# Designing a minibinder against a MarR family regulator

The target was a MarR family transcriptional regulator from Roseomonas nepalensis, or possibly one domain of it. Its binding site was a largely helical surface on which hydrophobic side chains lay among charged and polar ones.

Target sequence: MPLQGTPDEFVLLLHKTIMVIIRHNGPNLTARQLGVFLRVYVYAEPQTGTDLALALNVHKGIISRALDRLEEAELIRREPNPDNYRSVLAGRTVRGTALFREIRQIISEVAANL

Starting minibinder, 69 residues: DDDDDDDDDFFQFLKELLILILQVFAENTEDEDAREFLEELRDRAEDANEEEFEELFQLFREFLESLRQ

All structures and binding effects described here were predicted by computation, and none was measured.

In the starting model, binder helix 1 placed F13, L17, L20, I21, V24 and F25 against a target surface that included L13, L38, F100 and I107. Binder helix 3 gathered around target F10, and helix 2 reached target Y43. Each trial altered the working design, meaning the best design so far, and was compared with it.

## The ends of helices 1 and 3

Trial 1 made the substitution N28H in helix 1, where the asparagine grazed target S108. Predicted affinity was essentially unchanged, and the substitution was not kept. The histidine rested against target S108 and A111, but binder R61 lost its salt bridge to target D8, so gains and losses may have cancelled.

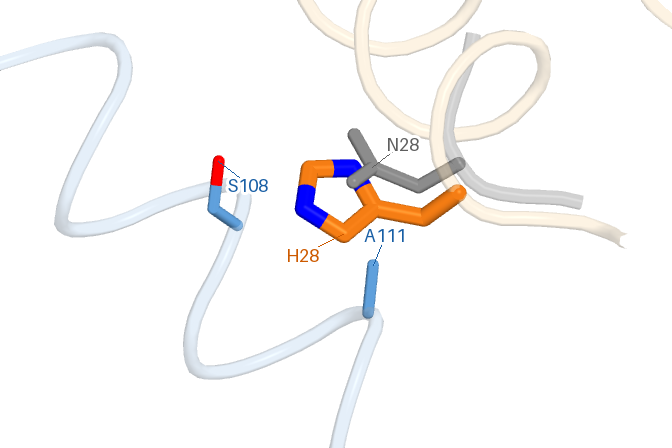
N28H beside target S108 and A111, with the old side chain in gray, the new one in orange and target residues in blue. The close-ups each come from a single predicted structure, whose polar contacts are dashed; the description keeps to bonds found in a majority of the models.

Trial 2 introduced L67I at a helix 3 position with no persistent target contact. The modelled interface held level, and the starting design stayed in place. Isoleucine also failed to engage the target, which probably explained the indifference.

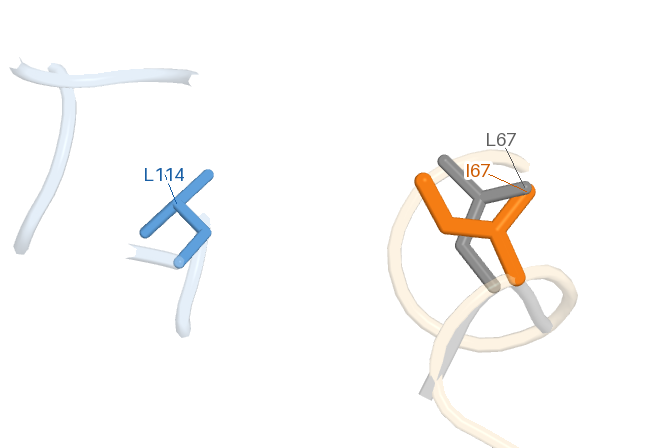
L67I, shown with target L114.

Trial 3 paired L67F, at the same position, with E27Y, which replaced a helix 1 glutamate salt-bridged to target R104. The variant was a poorer predicted binder and was discarded. Its bound arrangement could not be modelled reliably, so loss of the charge pair was only a possible cause, inseparable from any effect of L67F.

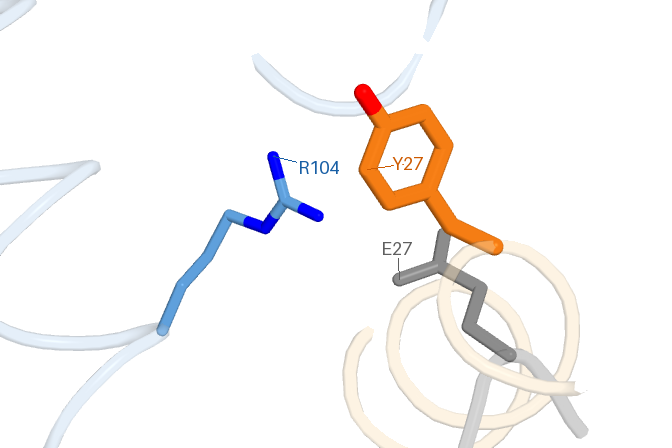
E27Y, shown with target R104.

## The middle of helix 1

In trial 4, E16Y replaced a glutamate that lay against target G35, L38, R39 and L56 and formed a salt bridge with R39. Predicted affinity rose sharply, and the variant became the working design. The tyrosine contacted target L38, R39 and Y43 and made a hydrogen bond to R39. An aromatic ring can cover nonpolar surface, including the stem of an arginine, while a hydroxyl preserves polar bonding. That combination apparently suited this site better than a negative charge.

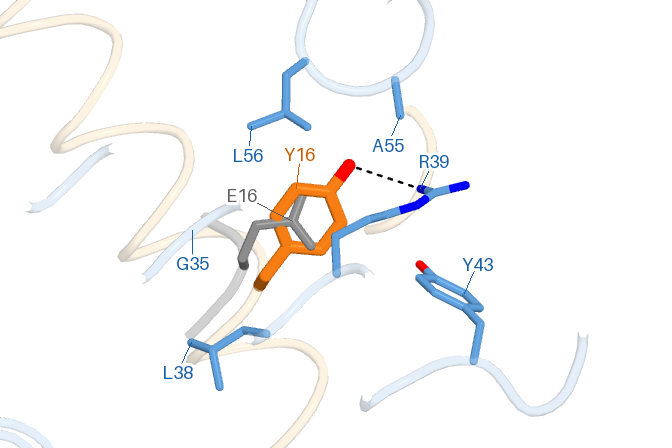
E16Y among target G35, L38, R39, Y43, A55 and L56.

Trial 5 applied L14M to a binder leucine that touched the target's own L14. No appreciable change in predicted affinity followed, and leucine was retained. Methionine made the same contact, suggesting that either hydrophobic side chain could serve.

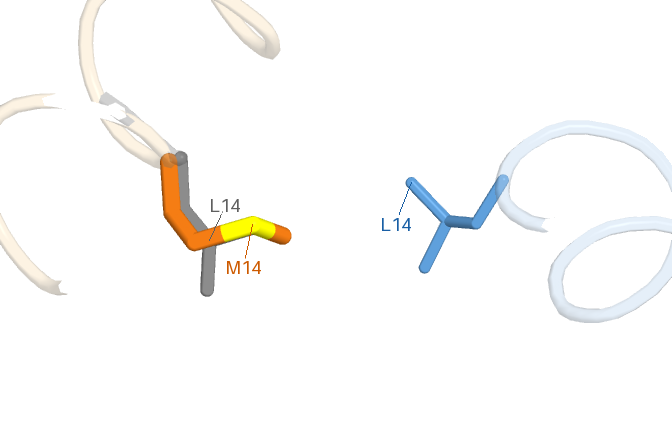
Binder substitution L14M beside target L14.

## Helix 3 and the surface around target F10

Trial 6 combined K15Y and F57N. Binder K15 had only brushed target A55, whereas F57 in helix 3 lay against target F10. The modelled interface deteriorated severely, and both substitutions were dropped. The tyrosine found no stable partner, and the asparagine remained beside target F10. Elsewhere, binder F25 lost target L114, and binder N28 lost a hydrogen bond to target S108. A small polar amide was probably poor cover for an aromatic ring, although K15Y may have contributed.

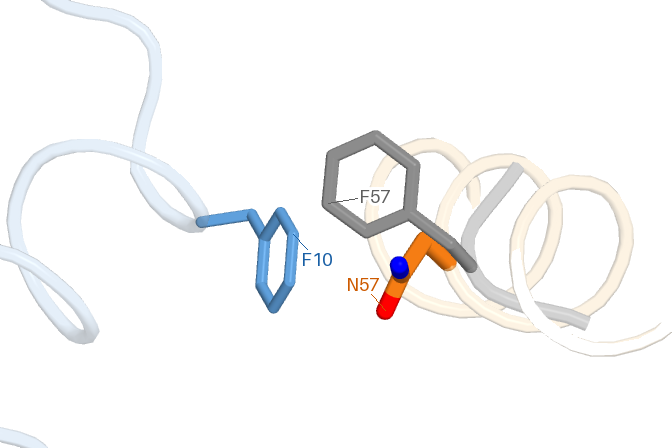
F57N beside target F10.

Trial 7 made F60M and L64Y in helix 3, where the original residues touched target F10 and E9, respectively. The variant was neither a better nor a poorer predicted binder and was set aside. Methionine maintained the F10 contact, and tyrosine spread across target E9, F10, V110 and L114. The wider coverage may have been offset, since binder E65 approached the similarly charged target D8 and binder N28 lost its hydrogen bond to target S108.

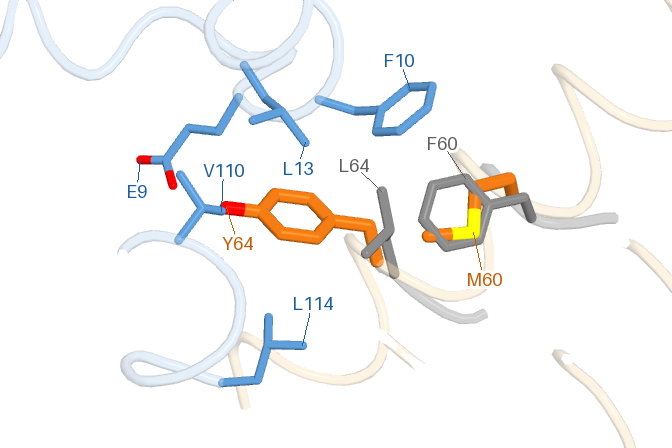
L64Y and F60M with target E9, F10, L13, V110 and L114.

## Along the binding face of helix 1

Trial 8 tested E27Q, exchanging the glutamate paired with target R104 for its neutral amide counterpart. Predicted affinity fell, so glutamate stayed. Glutamine still reached R104, but through a hydrogen bond in place of the salt bridge. Because the two side chains are close in size and shape, the comparison pointed to the charge itself as useful.

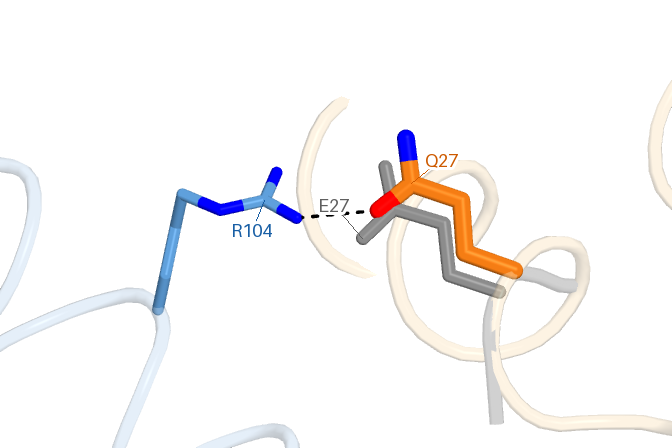
E27Q beside target R104.

Trial 9 joined L17F with V24A. The leucine had touched target L14 and T17, and the valine had touched target R104, I107 and S108. This was a much poorer predicted binder, and it was not carried forward. Phenylalanine added contacts with target F10 and L13, while alanine retained only I107. The smaller residue may have left a gap, or the larger one may have crowded its neighbors; the trial could not distinguish these explanations.

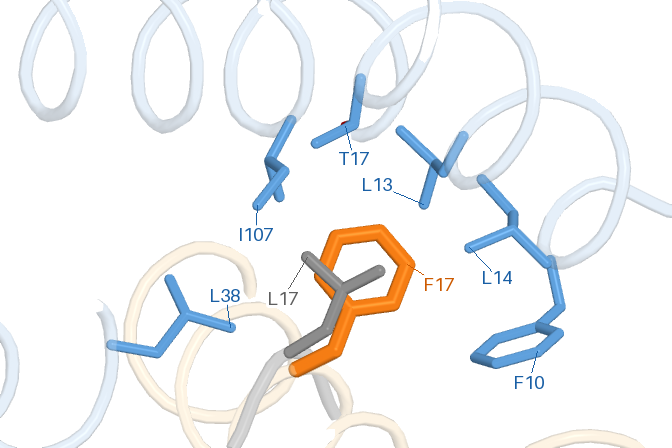
L17F among target F10, L13, L14, T17, L38 and I107.

In trial 10, Y16T replaced the tyrosine beside target L38, R39 and Y43, and F57D replaced the helix 3 ring beside target F10. Predicted affinity fell steeply, leaving the working design as it was. Threonine still touched L38 and R39 but lacked the Y43 contact and the hydrogen bond to R39. Aspartate made no lasting contact, and binder R68 lost a salt bridge to target E9. Removing aromatic packing from two separate patches was the likely cause, though the share of each was unknown.

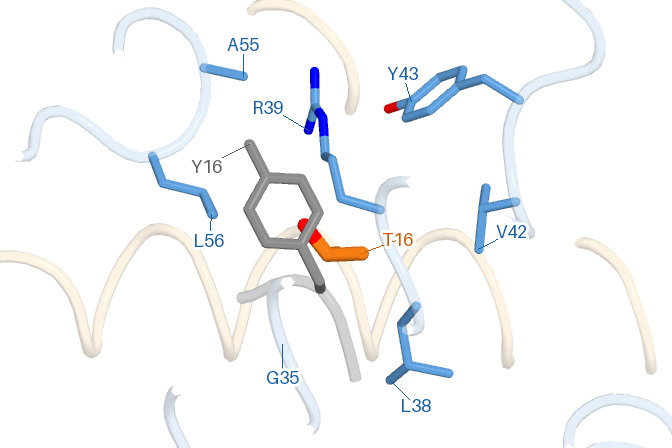
Y16T with target G35, L38, R39, V42, Y43, A55 and L56.

Trial 11 altered both ends of helix 1 with D8Y and N28H. Binder D8 had made glancing contact with target L56, and N28 was hydrogen-bonded to target S108. The modelled interface improved, and both substitutions entered the working design. The new tyrosine and binder Q12 each gained a hydrogen bond to the backbone of target L56. Histidine settled against target S108 and A111, and binder F25 reached target V110. Since N28H alone had been neutral, the backbone bonds were a plausible source of the gain. However, that earlier test preceded E16Y, and D8Y was never tried alone.

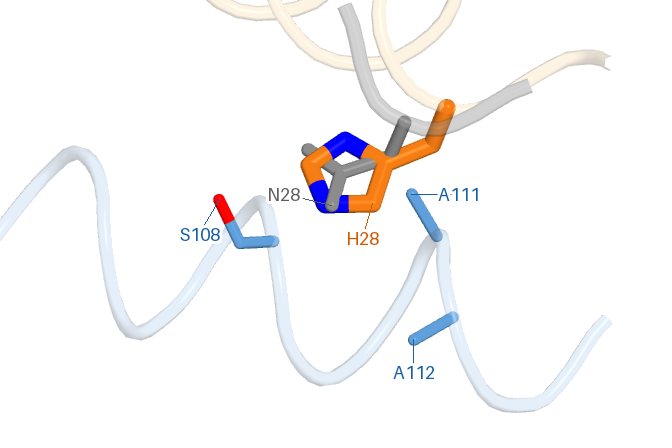
N28H with target S108, A111 and A112.

## Helix 2 and target Y43

Trial 12 shortened a helix 2 glutamate that leaned on target Y43, through E46A. Predicted affinity stayed about level, and the substitution was not adopted. Alanine scarcely reached Y43, implying that the glutamate's contact contributed little.

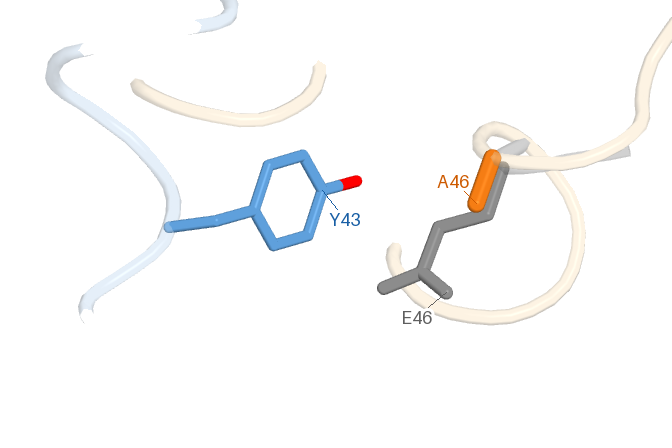
E46A beside target Y43.

Trial 13 combined E46M, at that same contact, with F10P, where binder F10 had lightly touched target A31. A large fall in predicted affinity ruled the pair out. Methionine preserved contact with Y43, but proline had no consistent partner. Nearby, binder Y8 lost its hydrogen bond to target L56, and binder D9 lost its packing against target A31 and R32. Proline cannot donate a helical backbone hydrogen bond, so distortion of the start of helix 1 was a reasonable inference, although E46M was not tested separately.

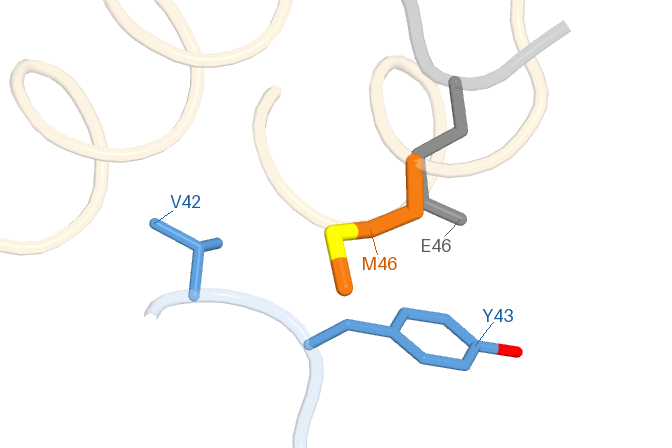
E46M with target V42 and Y43.

## The hydrophobic center

Trial 14 made F57M at the helix 3 position facing target F10. The result was a comparable predicted binder, and phenylalanine was kept. Methionine lay against the same target ring. Taken with the asparagine and aspartate variants, each of which carried a second substitution, this suggested that position 57 needed hydrophobic bulk more than aromaticity.

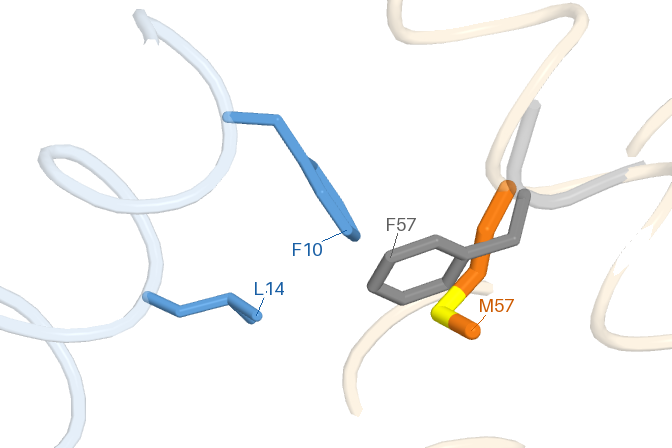
F57M with target F10 and L14.

Trial 15 coupled D3P, at a binder loop residue that skimmed target R32, with L17M, at the leucine against target L14 and T17. The modelled interface neither improved nor deteriorated, and neither substitution was retained. Proline stayed clear of steady contact, while methionine kept the leucine's partners and added target L38. Surrounding packing shifted: binder F13, for example, gained target L14 but lost I21, and binder F60 lost target F10. The contacts appeared to have been redistributed without net benefit.

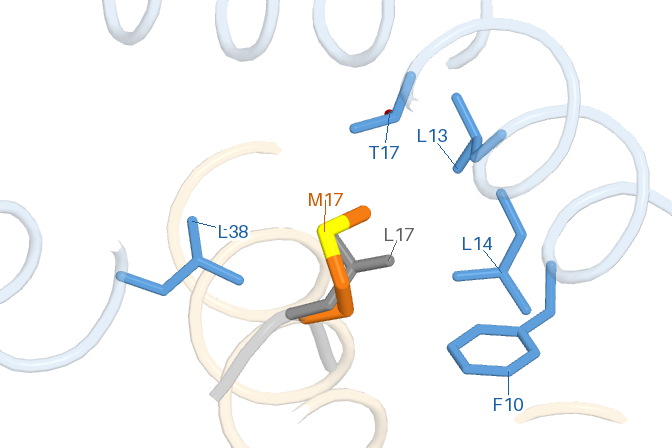
L17M among target F10, L13, L14, T17 and L38.

Trial 16 brought together L20N and E46L. Binder L20 had nestled among target V42, F100, R104 and I107, and E46 had rested on target Y43. Predicted affinity fell greatly, and the variant was rejected. The model gave no dependable placement from which to read new contacts. A polar amide in a largely hydrophobic pocket was the likelier problem, given that position 46 had tolerated alanine, but an effect of E46L could not be excluded.

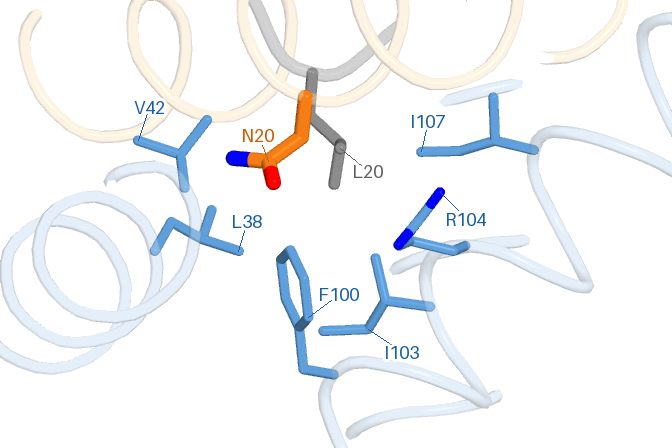
L20N with target L38, V42, F100, I103, R104 and I107.

## The interface as a whole

The best design came from trial 11 and carried D8Y, E16Y and N28H. It was a far better predicted binder than the starting design, and its interface was modelled with confidence.

Final sequence: DDDDDDDYDFFQFLKYLLILILQVFAEHTEDEDAREFLEELRDRAEDANEEEFEELFQLFREFLESLRQ

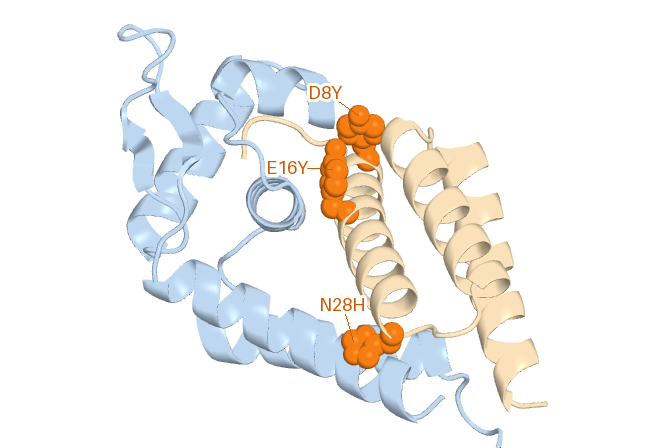
The final complex, with the target in pale blue, the binder in pale orange and side chains that differ from the start as orange spheres.

The predictions favored a hydrophobic face on binder helix 1, built from F13, L17, L20, I21, V24 and F25, although F13, I21 and F25 were never varied. Helix 3 supported it with nonpolar side chains at positions 57 and 60 against target F10. Methionine was tolerated at binder positions 14, 17, 57 and 60 without evident advantage.

The clearest preference was for tyrosine at binder position 16, combining ring packing with a hydrogen bond to target R39. A negative charge was favored at position 27, opposite target R104. Tyrosine at position 8 and histidine at position 28 were favored together, the former bonding to the backbone of target L56 and the latter covering target S108 and A111.

On the less direct evidence of paired substitutions, the predictions argued against polar residues at binder positions 20 and 57, a small residue at 16, proline within helix 1, and enlarging position 17 while shrinking 24. Broader contact alone did not reliably raise predicted affinity; the favored designs matched the local chemistry of the target while keeping the hydrophobic center intact.